# Minibinder mutations against addiction module toxin RelE

Target, RelE from Gammaproteobacteria: MNICLDHNRHLRKFFHQYAEHEAAIMNDLHERLPTLLTLHNGKIKSVPHGMYQKHRVLEYKIVVAADTAFRVAFTVADNTITVFFISDVLIKAHFCKLLAKTALLD

Starting binder: SIIKRLPQRDRNRVYLQYTFLARKRRRGKLKLSPENKKIAEEIFEKFKNYFPDLDEDDDDPPELKKMSDEEVLKDMVKTLKKYEQ

Co-folded model of the target and the binder:
Amino acid sequence: MNICLDHNRHLRKFFHQYAEHEAAIMNDLHERLPTLLTLHNGKIKSVPHGMYQKHRVLEYKIVVAADTAFRVAFTVADNTITVFFISDVLIKAHFCKLLAKTALLD
Amino acid sequence: SIIKRLPQRDRNRVYLQYTFLARKRRRGKLKLSPENKKIAEEIFEKFKNYFPDLDEDDDDPPELKKMSDEEVLKDMVKTLKKYEQ
Repeated sequence: MNICLDHNRHLRKFFHQYAEHEAAIMNDLHERLPTLLTLHNGKIKSVPHGMYQKHRVLEYKIVVAADTAFRVAFTVADNTITVFFISDVLIKAHFCKLLAKTALLD
Repeated sequence: SIIKRLPQRDRNRVYLQYTFLARKRRRGKLKLSPENKKIAEEIFEKFKNYFPDLDEDDDDPPELKKMSDEEVLKDMVKTLKKYEQ
């Protein structure tokens, strides 16, 4: 599967804030996320009512350290994973609310 | 609430510790002394509305898997107490 990170101000701001974790995040996106999509082990969740560019929004967590983890919003279409939003907000209801406020969703 | 007063990193630390212990509790694998079990149950009740979604399939930080349940609870309580007045 191909990994594509969309260009938007929220994702740019995130990586500027968390530059020290960018390598770990990119590694998880490329090496682990495609495997999770095939395993169907419950680690991939939907964002209720979330649509991005006409595809359902999915999310998962990347855990980096005892005090550091992130939620990643993405879509899957045509053998491509499109990542468009990442946040350090871990409570799912708060993450979904934050995402809804970005104007990224359809 | 005290969770909202934590810096994001400490809030996330507590989230990861809480969900780690809560999953062990649900599986019947929580290993705490009776005194510390009472403390943990108070925390689970107090914060159930702040951490309502407990994913059984979530990953735990490797550092937490190397700690005893007592050590994780102690660290979580210490973090929460930093912001009590």

All structures here are predicted, and every ranking is computed from their interfaces rather than measured.

## Glycine in place of Asn12, methionine in place of Leu16

The starting binder is the first template, meaning the best design so far. Its Asn12 touches target Leu90 and hydrogen-bonds to the Asp88 backbone, while its Leu16 rests against target Asp67, Ala69 and Leu90.

The variant ranks worse. Met16 lies along target Val63 and Ala66 to Ala69, but Gly12 makes little contact. The lost hydrogen bond, or glycine's tendency to loosen helices, may be responsible.

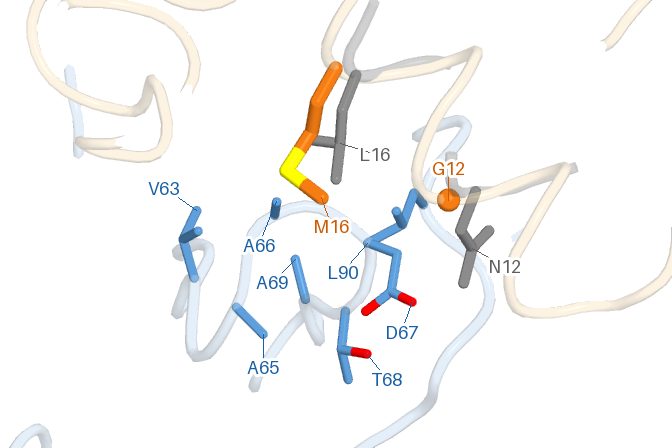
Met16 and Gly12 (orange, old side chains gray) with target Val63, Asp67 and Leu90 (blue). Here and below, any dashes link polar atoms that lie close in one sampled model; the discussion ignores those that don't recur across predictions.

## Lysine in place of Tyr15, histidine in place of Asp57

Binder Tyr15 hydrogen-bonds to target Lys61 and Arg71 and covers Leu90 and Ile91. Binder Asp57 meets target Gly42 and Lys43.

This pair scores below the template. His57 keeps its loop contacts and adds a bond to the target's Asn41 backbone. Lys15 still reaches the hydrophobic pair, but its positive charge probably repels target Lys61 and Arg71.

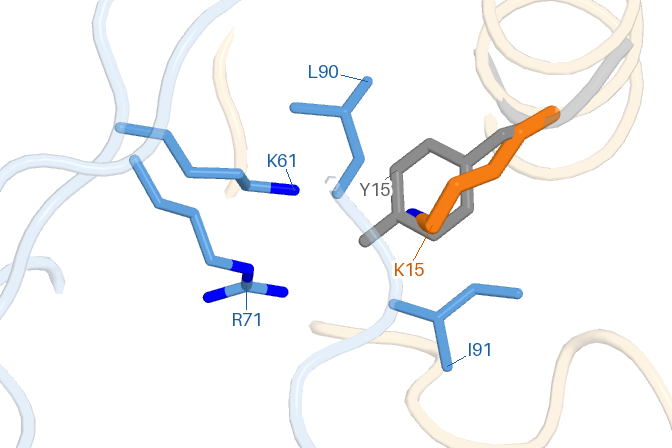
Lysine in place of Tyr15, with target Lys61, Arg71, Leu90 and Ile91.

## Phenylalanine in place of Tyr15, tyrosine in place of Glu63

Binder Tyr15 bonds to target Lys61 and Arg71, and binder Glu63 lies against target Ala65 and Ala66.

The result ranks far worse. Tyr63 retains both alanine contacts, while Phe15 keeps its hydrophobic packing but loses the hydrogen bonds. The missing hydroxyl is a likely cause, though neither mutation is tested alone.

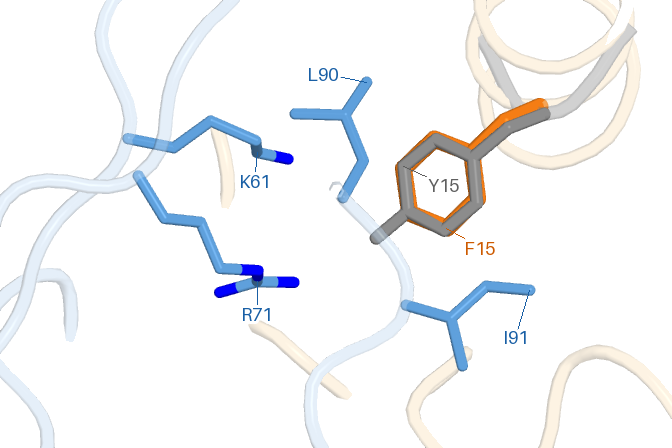
Phenylalanine in place of Tyr15, with target Lys61, Arg71, Leu90 and Ile91.

## Glutamine in place of Asp53, glycine in place of Asp59

In the binder's loop, Asp53 grazes target Lys92 and Ala93, and Asp59 forms salt bridges with target Arg32 and Lys43.

The variant scores below the template. Neither new residue makes much contact, and losing the acid that pairs with those basic side chains plausibly explains the drop.

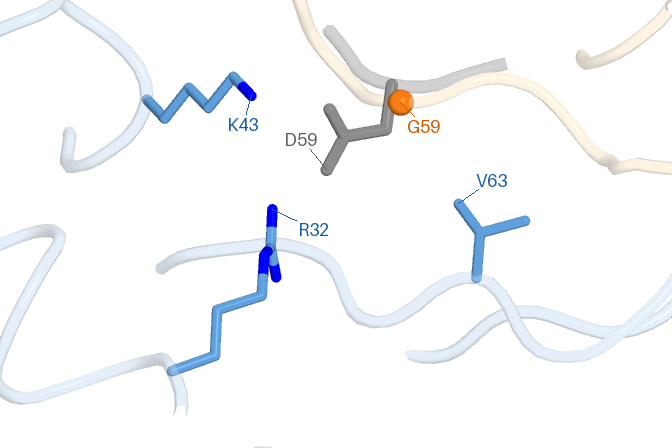
Glycine in place of Asp59, with target Arg32, Lys43 and Val63.

## Glycine in place of Tyr15, tyrosine of Leu16, lysine of Asp57, asparagine of Pro61

Binder Tyr15 and Leu16 share target Leu90. In the loop, Asp57 meets target Gly42 and Lys43, and Pro61 sits against target Val63, Ala65 and Ala66.

Together these mutations rank far worse. The binder shifts, and Tyr16 bonds to target Lys61, but the other new residues make little or no contact. Weakening the helix and loop anchors at once probably displaces it.

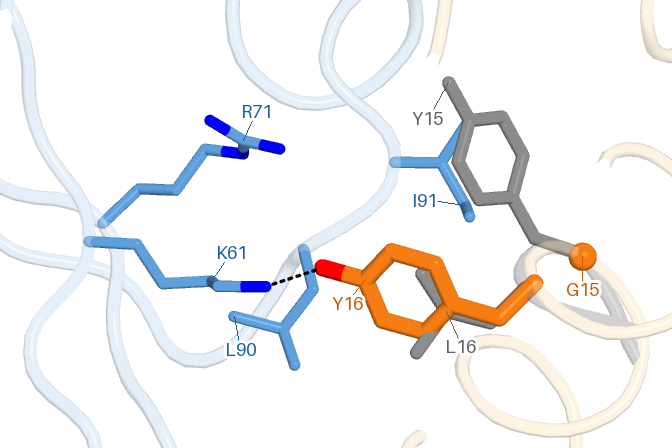
Tyr16 and Gly15 near target Lys61, Arg71, Leu90 and Ile91, with the old binder laid onto the new pose.

## Glycine in place of Arg9 and Asp59, phenylalanine of Asp60, isoleucine of Glu63

Binder Arg9 pairs with target Asp67, and binder Asp59 with target Arg32 and Lys43. Asp60 brushes target Val63, and Glu63 touches target Ala65 and Ala66.

This variant scores far below the template. Gly59 gains a backbone bond to target Lys61, but both glycines give up salt bridges. The new hydrophobic side chains hardly reach the target and seem to offer little compensation.

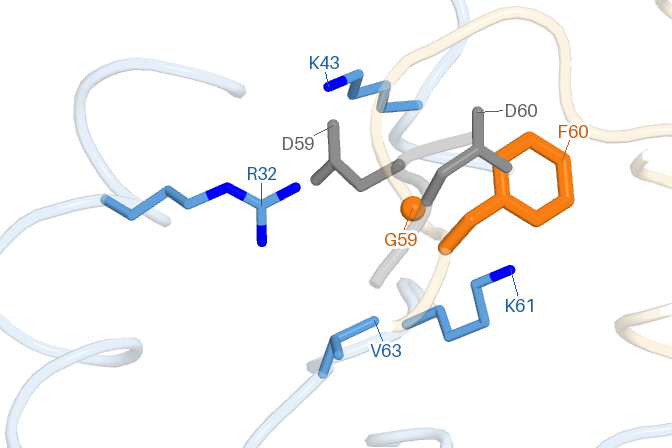
Binder mutations Gly59 and Phe60, with target Arg32, Lys43, Lys61 and Val63.

## Methionine in place of Leu6, aspartate in place of Glu70

Binder Leu6, in a loop, and Glu70, in the fourth helix, have no lasting contact with the target.

The variant ranks better and becomes the template. Both new residues stay off the interface, while binder Gln8 loses target Asp88 and binder Asp55 loses its salt bridge to target Lys45. The contacts do not explain the gain.

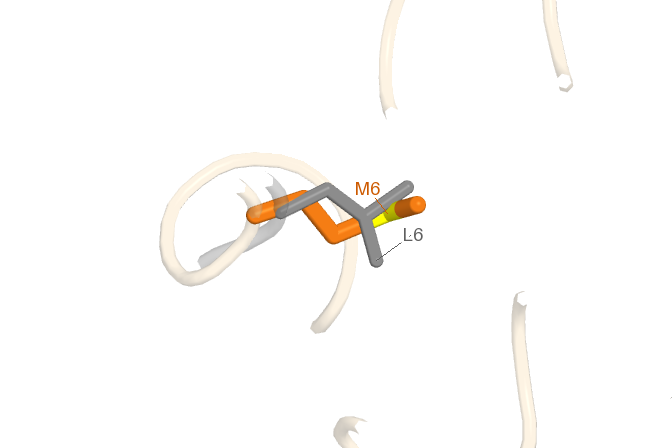
Methionine in place of Leu6, with no target residue close enough to draw.

## Tyrosine in place of Arg9, arginine of Asn12, tryptophan of Asp53 and Asp59

Binder Arg9 touches target Asp67. Asn12 and Asp53 bond to the target backbone at Asp88 and Lys92 respectively, and Asp59 bridges target Arg32 and Lys43.

The combination ranks far worse. The binder cannot be placed reliably, so its contacts are unknown. Bulky replacements may not fit these polar sites.

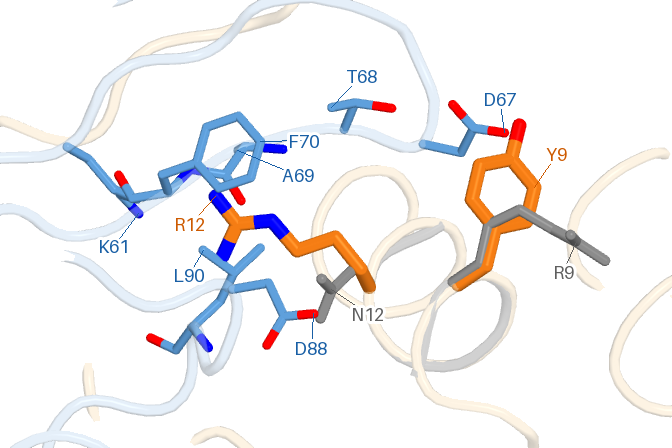
Arg12 and Tyr9 laid onto the template's pose, near target Asp67, Asp88 and Leu90.

## Lysine in place of Arg11, asparagine of Leu16, serine of Thr19, glutamate of Asp70

Of these binder residues, only Leu16 consistently touches the target, at Asp67, Ala69 and Leu90.

The variant scores far below the template. Asn16 hydrogen-bonds to target Lys61 and the Ala66 backbone, while binder Tyr15 loses its bond to that lysine. Lost packing or asparagine's poor helix propensity may contribute, as may the other mutations.

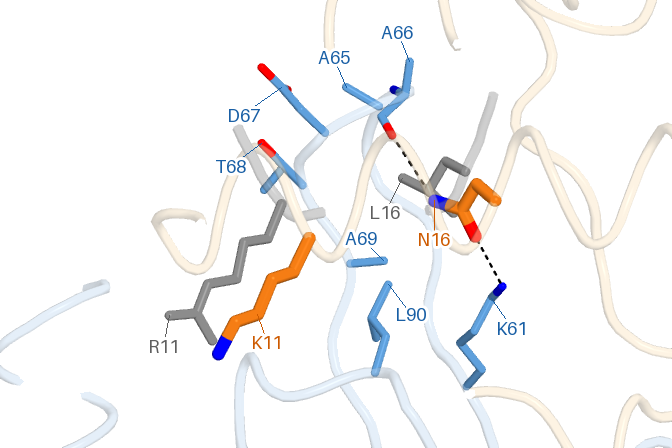
Binder mutations Asn16 and Lys11, with target Lys61, Ala66 and Leu90.

## Lysine in place of Arg11, leucine in place of Ala22

Both positions lie in the binder's first helix, without steady target contacts.

The ranking is about level, and the template stays. Neither replacement engages the target, which may be why the pair is tolerated. Lys11 thus seems an unlikely cause of the previous drop.

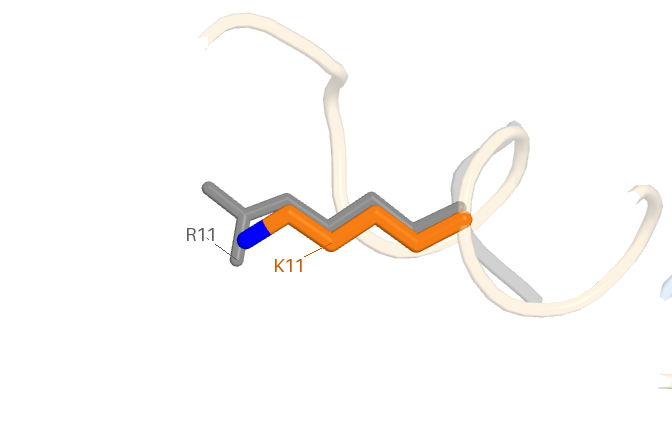
Lysine in place of Arg11, with no target residue within drawing range.

## Histidine in place of Leu16, asparagine in place of Asp57

Binder Leu16 rests on target Asp67, Ala69 and Leu90. Binder Asp57 meets target Gly42 and Lys43 and, in this template, forms a salt bridge with Lys45.

This pair scores above the template and replaces it. His16 hydrogen-bonds to target Lys61 and the Ala66 backbone, and binder Asn12 moves its bond from target Asp88 to Asp67. Asn57 keeps the loop contacts except the salt bridge. Asn16 bonds to the same partners as His16 in a much poorer variant, so histidine's shape or the accompanying mutations probably matter too.

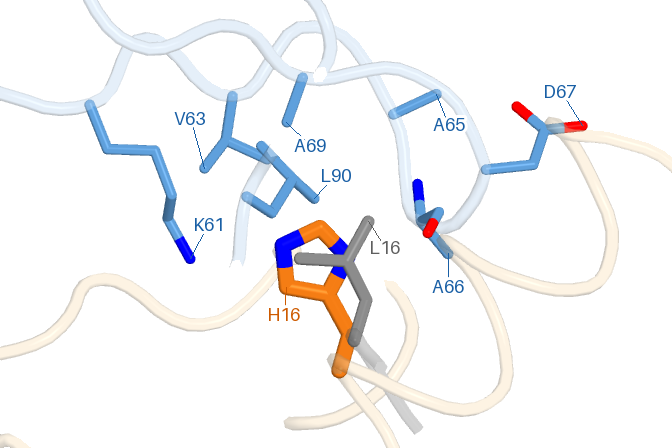
Histidine in place of Leu16, with target Lys61, Ala66, Asp67 and Leu90.

## Tryptophan in place of Tyr15, tyrosine in place of Asp55

Binder Tyr15 bonds to target Arg71 and covers Leu90 and Ile91, while binder Asp55 pairs with target Lys45.

The variant ranks far worse. Trp15 keeps the packing but loses the hydrogen bond, Tyr55 finds no stable partner, and binder Asn57 lets go of the target. Aromatic bulk appears to be a poor substitute for these polar contacts.

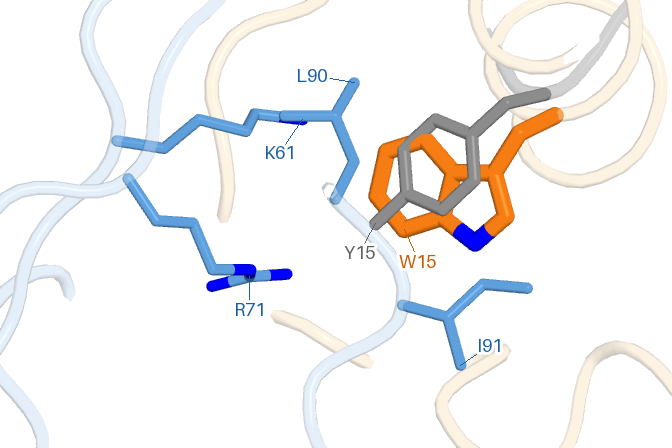
Tryptophan in place of Tyr15, with target Lys61, Arg71, Leu90 and Ile91.

## Aspartate in place of Lys4 and Asn57, histidine of Pro61, phenylalanine of Leu73

Binder Asn57 meets target Gly42 and Lys43, and Pro61 nestles against target Val63, Ala65 and Ala66. Binder Lys4 and Leu73 are off the interface.

These mutations score far below the template, and no dependable binding arrangement emerges. Earlier templates accommodate Asp57, so losing the compact, rigid proline or disturbing the fold elsewhere is a likelier cause.

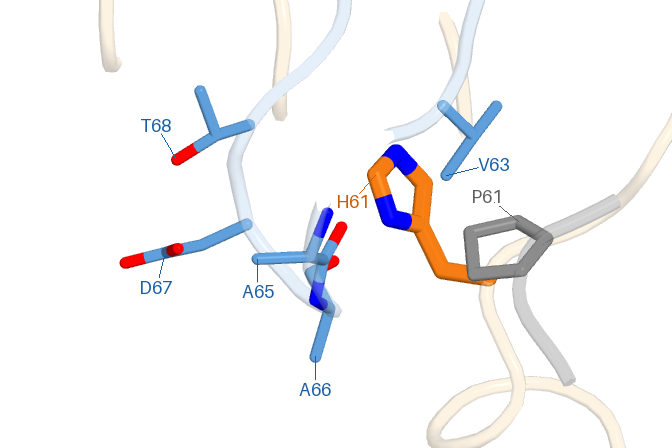
Histidine in place of Pro61, with target Val63, Ala65 and Ala66.

## Leucine in place of His16, alanine of Pro52, aspartate of Asn57, glutamate of Asp70

Binder His16 bonds to target Lys61 and Ala66, and Asn57 meets target Gly42 and Lys43. Binder Pro52 and Asp70 have no regular target partner.

The variant ranks worse. Asp57 holds target Lys43, and Leu16 recovers its earlier packing without histidine's hydrogen bonds. Binder Asn12 returns from target Asp67 to Asp88, suggesting that a useful polar network is undone.

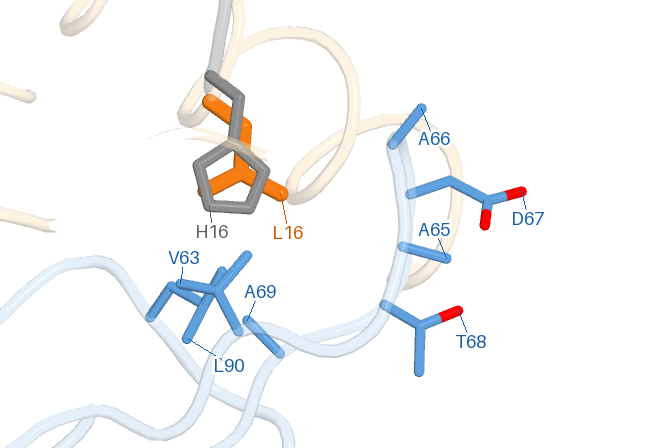
Leucine in place of His16, with target Asp67, Ala69 and Leu90.

## Leucine in place of His16, proline in place of Glu63

Both binder residues hydrogen-bond to the target's Ala66 backbone, and His16 also reaches target Lys61.

The pair scores below the template. Leu16 and Pro63 offer packing instead of those bonds, and binder Asn12 again leaves target Asp67. Both returns to leucine point toward a preference for histidine, though neither isolates it.

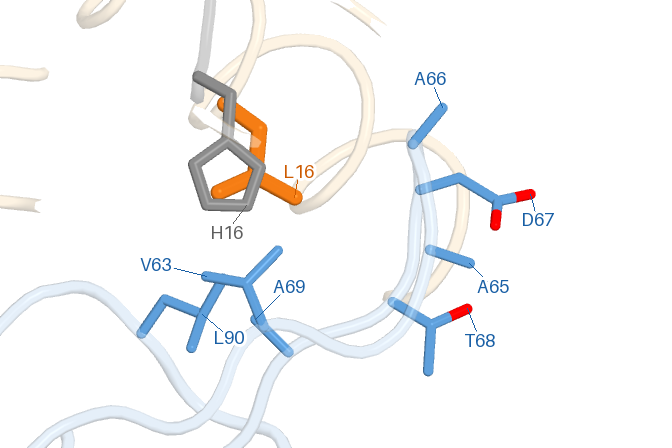
Leucine in place of His16, with target Ala66, Asp67, Ala69 and Leu90.

## Serine in place of Asn12, lysine of Arg13, glycine of Pro52, isoleucine of Thr79

Binder Asn12 touches target Leu90 and bonds to the Asp67 backbone, while binder Arg13 forms a salt bridge with that aspartate. Pro52 and Thr79 lie outside the binder's contact surface.

The variant ranks better and is the new template. Ser12 bonds to the target backbone at Ala66 and Thr68, and Lys13 makes a backbone-to-backbone bond with target Ala66. Binder Tyr50 gains contact with target His94. The smaller serine may let the helix settle closer, but the four mutations cannot be credited separately.

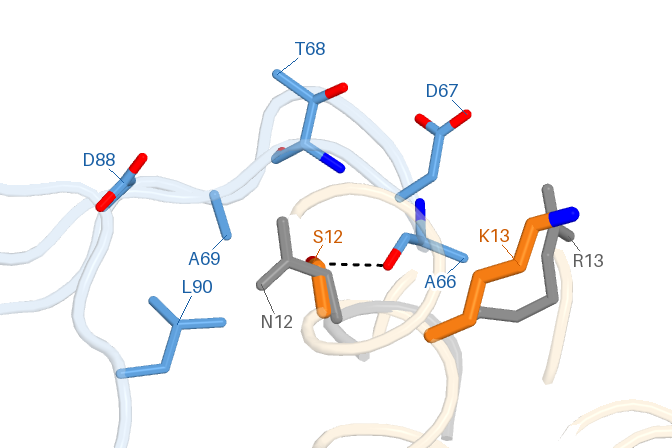
Binder mutations Ser12 and Lys13, with target Ala66, Asp67 and Thr68.

## Valine in place of His16, isoleucine in place of Phe51

Binder His16 bonds to target Lys61 and Ala66, and Phe51, in the second helix, leans on target Ile91.

This variant scores far below the template. Val16 only rests against target Ala66, Ile51 scarcely reaches target Ile91, and binder Ser12 loses its hydrogen bonds. The shorter, branched side chains probably weaken both the polar network and the hydrophobic contact.

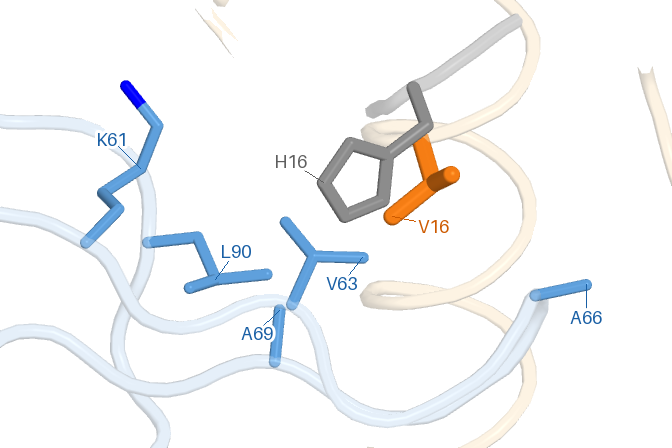
Valine in place of His16, with target Lys61, Val63 and Ala66.

## Lysine in place of Arg9, tyrosine of Phe51 and Asp59, arginine of Asp58

Binder Arg9 pairs with target Glu20 and Asp67, and Phe51 touches target Ile91. In the binder's loop, Asp58 bridges to target Lys61, and Asp59 to target Arg32 and Lys43.

The result ranks far worse, with no trustworthy placement of the binder. Removing two acids and adding arginine opposite a basic surface likely spoils the charge match.

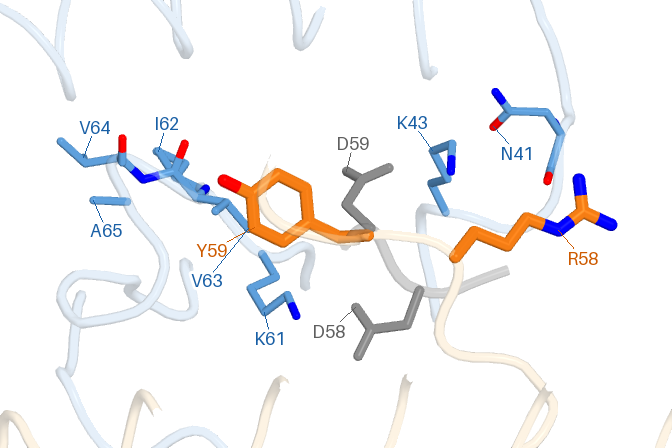
Tyr59 and Arg58 laid onto the template's pose, near target Lys43, Lys61 and Val63.

## The resulting design and what the predictions favor

Best design overall: SIIKRMPQRDRSKVYHQYTFLARKRRRGKLKLSPENKKIAEEIFEKFKNYFGDLDENDDDPPELKKMSDDEVLKDMVKILKKYEQ

It ranks far better than the start and has a confidently predicted interface. The mutations carried forward are Met6, Ser12, Lys13, His16, Gly52, Asn57, Asp70 and Ile79.

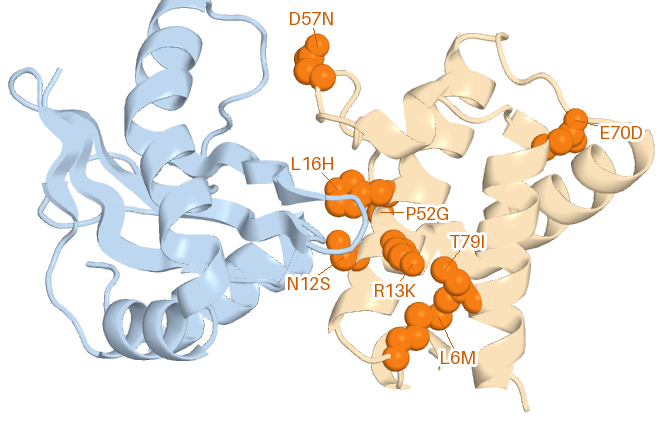
The final complex, with the target pale blue, the binder pale orange and side chains that differ from the start as orange spheres.

On the binder's first helix, the predictions favor tyrosine at position 15, which covers target Leu90 and Ile91 while hydrogen-bonding to Arg71. Around it they favor a polar set: histidine at 16 for target Lys61 and Ala66, serine at 12 with lysine at 13 for the target backbone at Ala66 and Thr68, and arginine at 9 for target Glu20 and Asp67.

In the binder's loop, they favor aspartates at 55, 58 and 59, facing target Lys45, Lys61, Arg32 and Lys43. Position 57 bonds through its backbone and can be neutral asparagine. Binder Pro61 supplies compact packing on target Val63 and Ala66, while the binder's aromatic Tyr50 and Phe51 cover target Ile91.

The predictions disfavor variants that replace Tyr15 or Pro61, put glycine on the first helix's contact face, or remove the acids at 55, 58 or 59. Every variant combines mutations, so these preferences for individual positions remain inferences.